The target is a bacterial AraC-type DNA-binding domain-containing protein. Its site is an exposed β-strand edge and the largely hydrophobic sheet face beside it, bordered by loops and helices.

Target sequence: MNTDTSIKRTVISREGVGTTASILTRNDLFIGKFVTDYPTFILVKRGKKTLYSGERRVALLPGDAVAIAAGAACDVQNETDEGLFEADWIVCARNIICGIEPRFPKHKKVQSIVSLQGLGKEFALTFERGLQAIKEPQATPDLVAEHRVCELLQWLANAGYVFRSNERADIQRKVRLLIGAEPDKKWSSQDIAESLALSEATLRRKLAKEGNAFSEILVDVRMSLALSLLQSTDAAIASIAYQVGYESASRFSVRFKQRFGFSPTAIRNGKATGQGSL

Starting design, a 94-residue minibinder: SKYFTFTFDSSEDSAAAVLFFVVFQAVAFIFYDGNDSPTPREFAKFKKKLLKAVLKASPDEELRKKRIAAISAYFSSGDFTFESFAEFLEKLAK

Folding the sequences together gives this model.
Amino acid sequence: MNTDTSIKRTVISREGVGTTASILTRNDLFIGKFVTDYPTFILVKRGKKTLYSGERRVALLPGDAVAIAAGAACDVQNETDEGLFEADWIVCARNIICGIEPRFPKHKKVQSIVSLQGLGKEFALTFERGLQAIKEPQATPDLVAEHRVCELLQWLANAGYVFRSNERADIQRKVRLLIGAEPDKKWSSQDIAESLALSEATLRRKLAKEGNAFSEILVDVRMSLALSLLQSTDAAIASIAYQVGYESASRFSVRFKQRFGFSPTAIRNGKATGQGSL
Amino acid sequence: SKYFTFTFDSSEDSAAAVLFFVVFQAVAFIFYDGNDSPTPREFAKFKKKLLKAVLKASPDEELRKKRIAAISAYFSSGDFTFESFAEFLEKLAK
Repeated sequence: MNTDTSIKRTVISREGVGTTASILTRNDLFIGKFVTDYPTFILVKRGKKTLYSGERRVALLPGDAVAIAAGAACDVQNETDEGLFEADWIVCARNIICGIEPRFPKHKKVQSIVSLQGLGKEFALTFERGLQAIKEPQATPDLVAEHRVCELLQWLANAGYVFRSNERADIQRKVRLLIGAEPDKKWSSQDIAESLALSEATLRRKLAKEGNAFSEILVDVRMSLALSLLQSTDAAIASIAYQVGYESASRFSVRFKQRFGFSPTAIRNGKATGQGSL
Repeated sequence: SKYFTFTFDSSEDSAAAVLFFVVFQAVAFIFYDGNDSPTPREFAKFKKKLLKAVLKASPDEELRKKRIAAISAYFSSGDFTFESFAEFLEKLAK
């Protein structure tokens, strides 16, 4: 084999940002039952990629992309253009997906494949900047790189979709679910760690890696539930405070206002214009 | 390390594409969750996927045997550093 004609394949990962790969093939390719373990973006640069998932068929030409759910099975046909097929893949780091999913609670979850076609040059530039943020770690600070990759998820959100973040070790989500089931319980970080079969030190490390502390999550879950109860029921503010684990309605109201920028009374009377997600 | 790069040459388009998916999934397995200590169950699931992909990507019997042996040695080694992982991927990519 002449190595001067070989195709190079590169996989690059930047911790906290993402993993990317460039795919080059010299022949048409059919792969039955293609499955990725992680939510994946693919952009076609040369040739054509066709994906089949159930009764859906998506044909991607150069500049077109697709979002693929973790665990989704599809059949894939790659067709070369003048003897070459080229595509780029991005898997966003889970912490970025976890940071954005809850900001769009009404959006559909990607179940299988979602096409991202006809979005124009600004989307293509976004995809390329995400690739470069992973490939060239010296060119951008970590926070800039995270935002560039996060921008892809915002384009997906503009199409009405978000990736699920809970498929693999989303510890923040597991903690939120436990607290939300019994919000008035006097939770400790040890209680949560035991429920998850972790040491307290391991729980703290995993939460910190996601940018969280247990105490912050506890307050956040309680205050979010309180807001929902204020908007959906006629329950007295003091009763809501006790339901979410506060023994003092006045302390509850101070914490609520610190969190949302308006008091529980203001939202109940329809005077609040506080920020939503984003 | 905060950054990982793995590059390999390929001359077999279809078999190399399947192996590339295996390598991509392996790197994503390490870096997606920030998981420093995958459970034995997670490792066993990954090992099974890797073996399946090697069978599809290795039509030559000698190549297949070499790749199966490399997988067996790696997962029996107990040495799961980034350096040992990169060496393992190089053996698979041949």

All structures and changes in binding here are computed by a model, and none is measured experimentally. At the start, the binder's first strand pairs with the target backbone from I7 to E15, while its first helix covers the sheet around target V11, A21 and W89. This design is the first baseline.

Step 1 is Y3M, in the binder's first strand, where the tyrosine rests against target P137. The mutant is less likely to bind, by the model, and has no reliable pose. A flexible methionine may support the strand less well than tyrosine does.

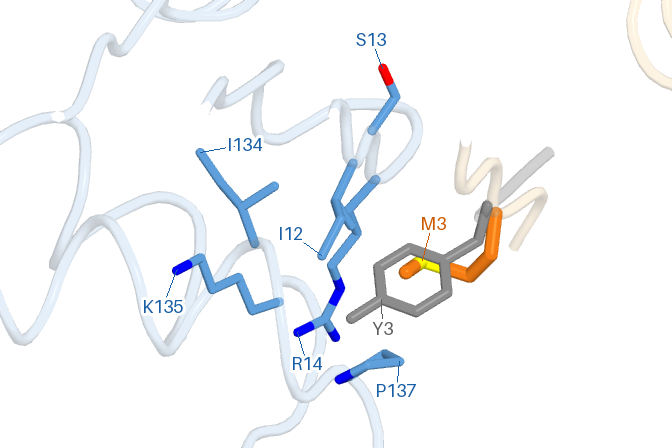
Y3M near target I12, R14 and P137, with the old side chain gray, the new one orange and target residues blue. Throughout, dashed lines are the polar contacts of just the one model drawn; the text counts only contacts that most of the models share.

Step 2, F6M, changes a strand residue whose backbone hydrogen-bonds with target V11. The calculation disfavors it. The binder cannot be placed with confidence, and since methionine offers the same backbone groups, the ring may matter for holding the strand in shape.

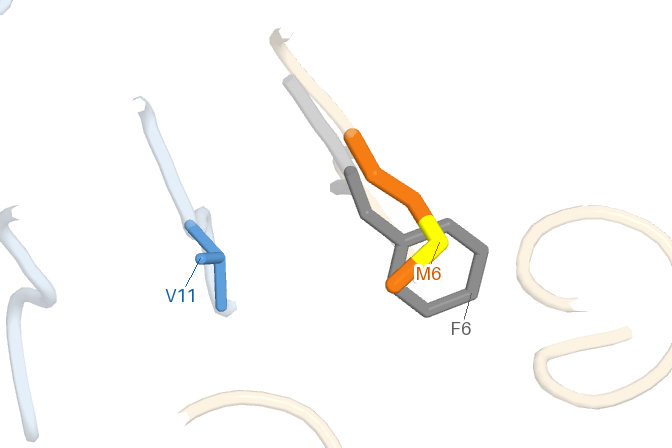
F6M beside target V11.

Step 3 is F21R, in the first helix, where the phenylalanine lies against target F34 and W89. It is expected to hurt. No dependable complex emerges, probably because a charge is costly to bury in this aromatic patch.

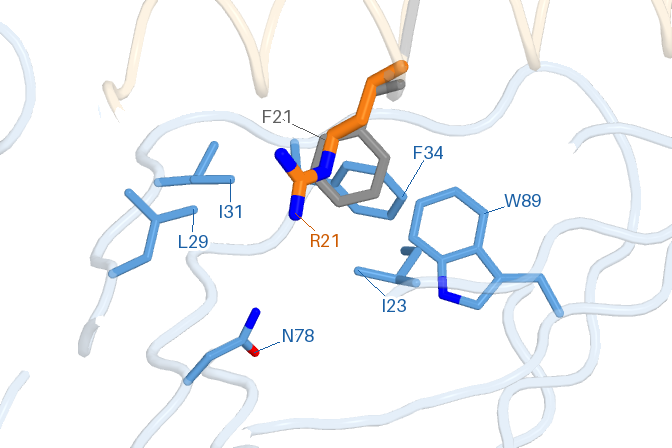
F21R among target I23, F34 and W89.

Step 4 combines D9A, F20D and Y32R. Strand residue D9 forms a salt bridge with target K8. In the helix, F20 covers target R9, V11, A21 and I23, and Y32 nestles among target Y38, P39, V91, R94 and I97. The variant is expected to be a weaker binder. Its pose is uncertain; charging two hydrophobic contact sites is a plausible cause, though no mutation is isolated.

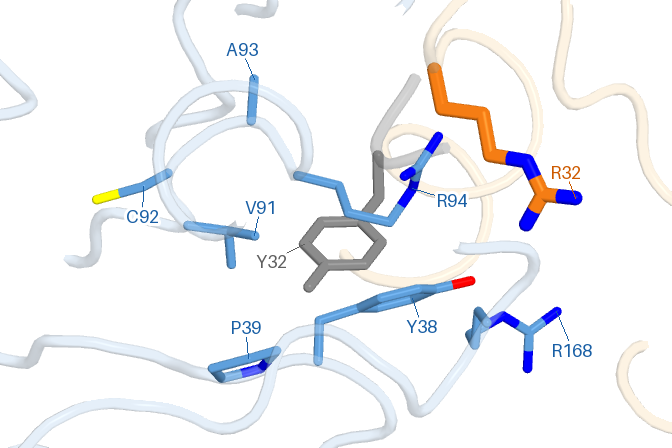
Y32R, laid onto the earlier design's pose, near target Y38, P39, V91 and R94.

Step 5, F8D, replaces a strand residue that pairs with the backbone of target R9 and leans against that residue. By the model, binding is less likely. No convincing pose appears despite the complementary charges, perhaps because aspartate is a poor strand former and lacks nonpolar bulk.

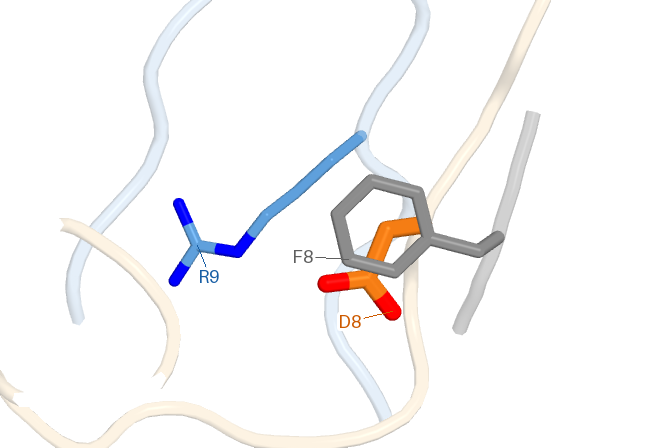
F8D, laid onto the earlier design's pose, beside target R9.

Step 6 is F29H, at a helix position that only grazes target Y38. Predicted binding is about the same, and the baseline stays. The histidine contacts and hydrogen-bonds to Y38, but binder F8 and S10 lose their packing against target R9, so gains and losses may cancel.

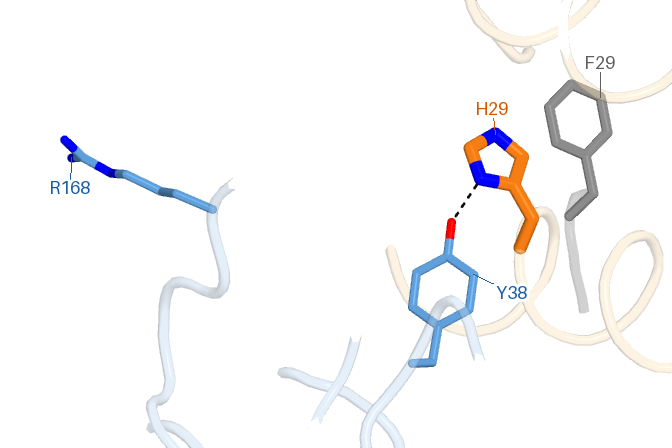
F29H near target Y38 and R168.

Step 7 makes Y3V, D13H and F31S. Binder Y3 touches target P137, loop residue D13 has no lasting contact, and helix residue F31 lies against target S13. The calculation is essentially indifferent, so none is kept. V3 touches target R14 and P137, H13 brushes target L29, and S31 hydrogen-bonds to target S13 and T19. Valine, like tyrosine, favors strands, which may explain why it is tolerated in this combination.

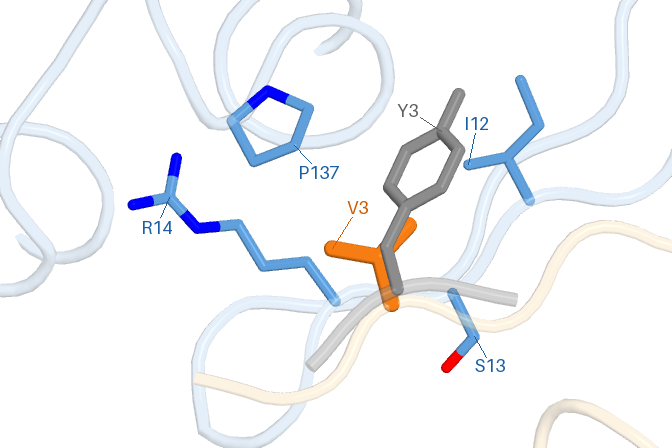
Y3V near target R14 and P137, with the old binder laid onto the new pose.

Step 8 combines T7V, S10N and F24L. In the strand, T7 touches target K8 and hydrogen-bonds to target T10, while S10 pairs with target I7 and touches R9. Helix residue F24 spans target V11, T19, T20, A21, W89 and V91. The set is disfavored by the calculation. With no trustworthy pose the cause is unclear, but leucine may underfill that broad patch, and valine lacks threonine's hydroxyl.

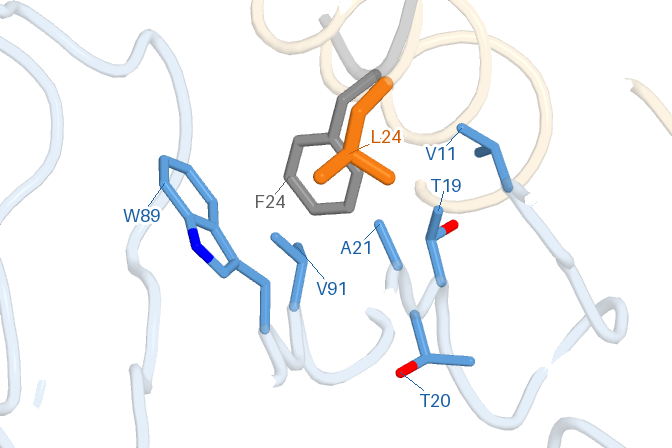
F24L, laid onto the earlier design's pose, over target V11, A21, W89 and V91.

Step 9, Y3R, returns to the tyrosine beside target P137. A weaker binder is expected. The model settles on no firm arrangement. Arginine, like methionine, is long and flexible, suggesting that this position prefers a more rigid, strand-favoring side chain.

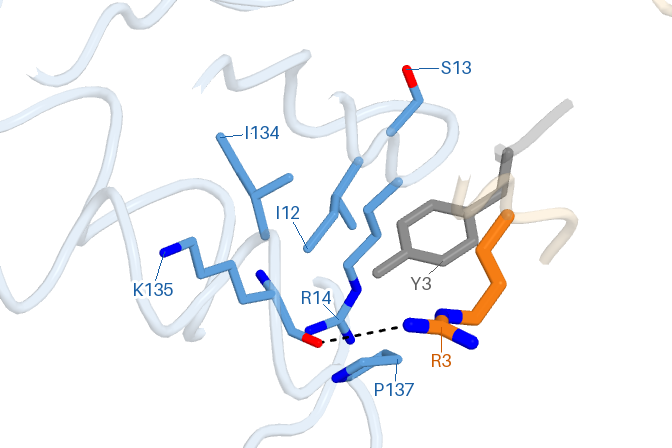
Y3R near target R14, K135 and P137.

Step 10 is D33Y, at the end of the first helix, where the aspartate forms a salt bridge with target R94. The calculation strongly favors it, and it becomes the baseline. The tyrosine lies against target Y38, R94 and R168. New hydrogen bonds also link binder Q25 to target D37 and the backbone of binder S37 to target R168. An aromatic ring can stack with arginines, and this wider contact probably outweighs the lost salt bridge.

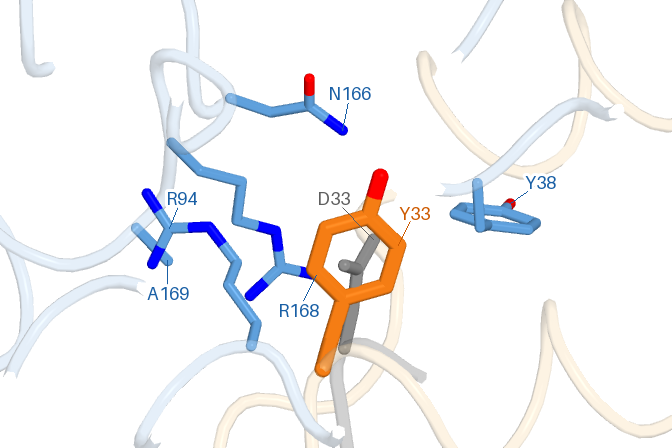
D33Y among target Y38, R94 and R168.

Step 11 adds F31M, D36A and S76A. Binder F31 touches target S13, loop residue D36 skims target R168, and S76, in the third helix, has no regular partner. The variant is much less likely to bind, by the model. M31 reaches target S13 and E15, but A36 makes no stable contact, binder Q25 loses its bond to target D37, and binder Y32 parts from target I97. The helix may sit less snugly, though no single mutation can be blamed.

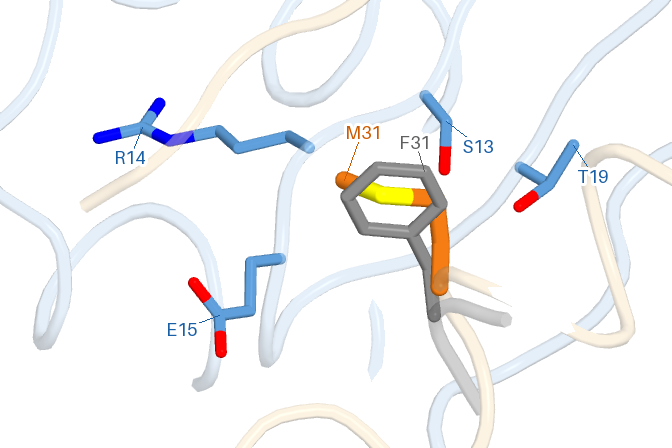
F31M near target S13, E15 and T19.

Step 12 makes F6V, E12D and R41E. Binder F6 pairs with target V11, loop residue E12 touches target I7 and forms a salt bridge with R26, and R41, in the second helix, has no persistent target contact. Together they are expected to hurt considerably. V6 keeps the backbone pairing, D12 switches its salt bridge to target R9 and hydrogen-bonds to R26 and N27, and E41 stays unengaged. Binder F8 and S10 lose packing against R9. These mixed changes do not explain so large a drop, although losing the F6 ring echoes step 2.

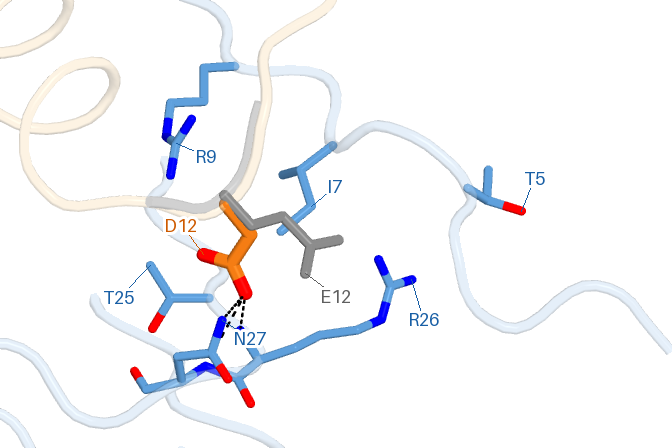
E12D near target R9, T25, R26 and N27.

Step 13 combines F8M, A28L and R41E. Binder F8 pairs with and leans on target R9, helix residue A28 touches target T19 and Y38, and R41 has no steady partner. This variant is expected to be a stronger binder, and all three mutations join D33Y in the baseline. M8 keeps the backbone pairing, L28 extends to target V91, and E41 remains off the interface. Binder Q25 gains a hydrogen bond to target T36, while salt bridges to target K8 and R26 disappear. Leucine plausibly fills space that alanine leaves open, but its share is not isolated.

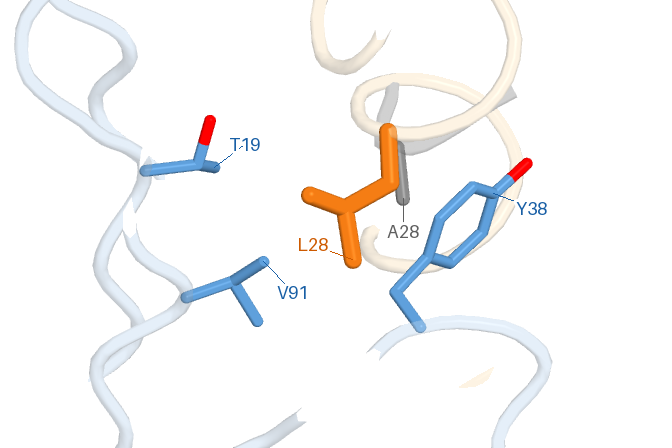
A28L near target T19, Y38 and V91, with the old binder laid onto the new pose.

Step 14 makes M8F, A16Y and F21D. Binder M8 pairs with target R9, helix residue A16 lightly brushes R9, and F21 covers target F34, T36 and W89. The calculation strongly disfavors the set. F8 keeps the pairing, Y16 finds no stable contact, and D21 leaves the aromatic patch, touching target L278 instead. As in step 3, charge at position 21 is the likely problem, though the other mutations may contribute.

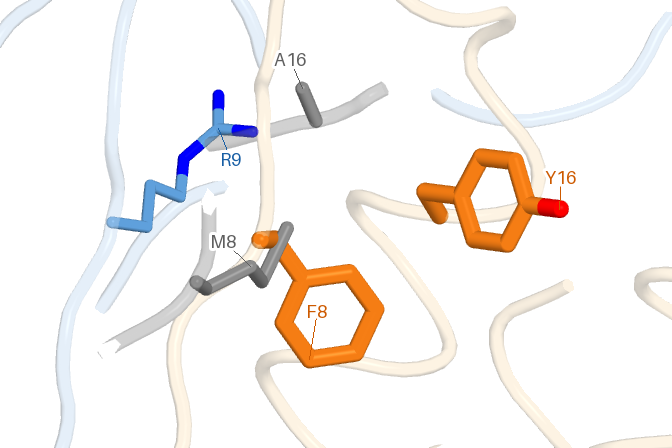
M8F and A16Y near target R9.

The best design is that of step 13, carrying F8M, A28L, D33Y and R41E. Its interface is confidently predicted, and by the model it is far more likely to bind than the start.

Final sequence: SKYFTFTMDSSEDSAAAVLFFVVFQAVLFIFYYGNDSPTPEEFAKFKKKLLKAVLKASPDEELRKKRIAAISAYFSSGDFTFESFAEFLEKLAK

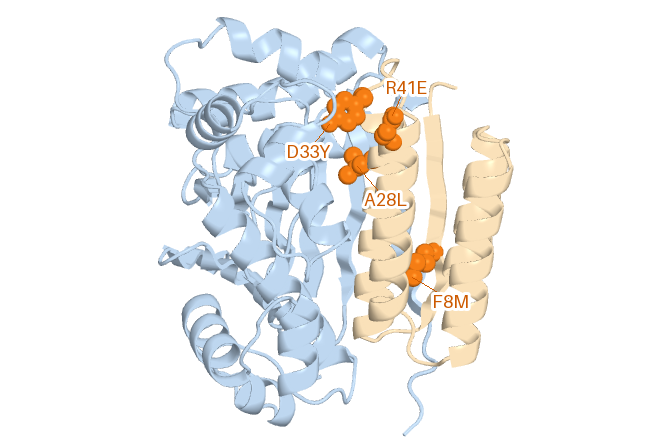
The whole final complex, with the target pale blue, the binder pale orange and side chains that differ from the start as orange spheres.

For this target, the predictions favor a binder strand that pairs with the exposed edge through positions 2, 4, 6, 8 and 10. Side chains matter even there: tyrosine or perhaps valine at 3, phenylalanine at 6, and a sizable nonpolar residue at 8. On the binder's helix, they favor aromatic F20, F21, F24 and Y32 over the target's sheet and its rim, probably leucine at 28, and most clearly tyrosine at 33, against target R94 and R168. The evidence for 20, 24, 28 and 32 comes only from contacts and combined mutations. The predictions argue against long, flexible side chains at 3, losing the ring at 6, aspartate at 8, and charge on the helix's hydrophobic face, especially at 21.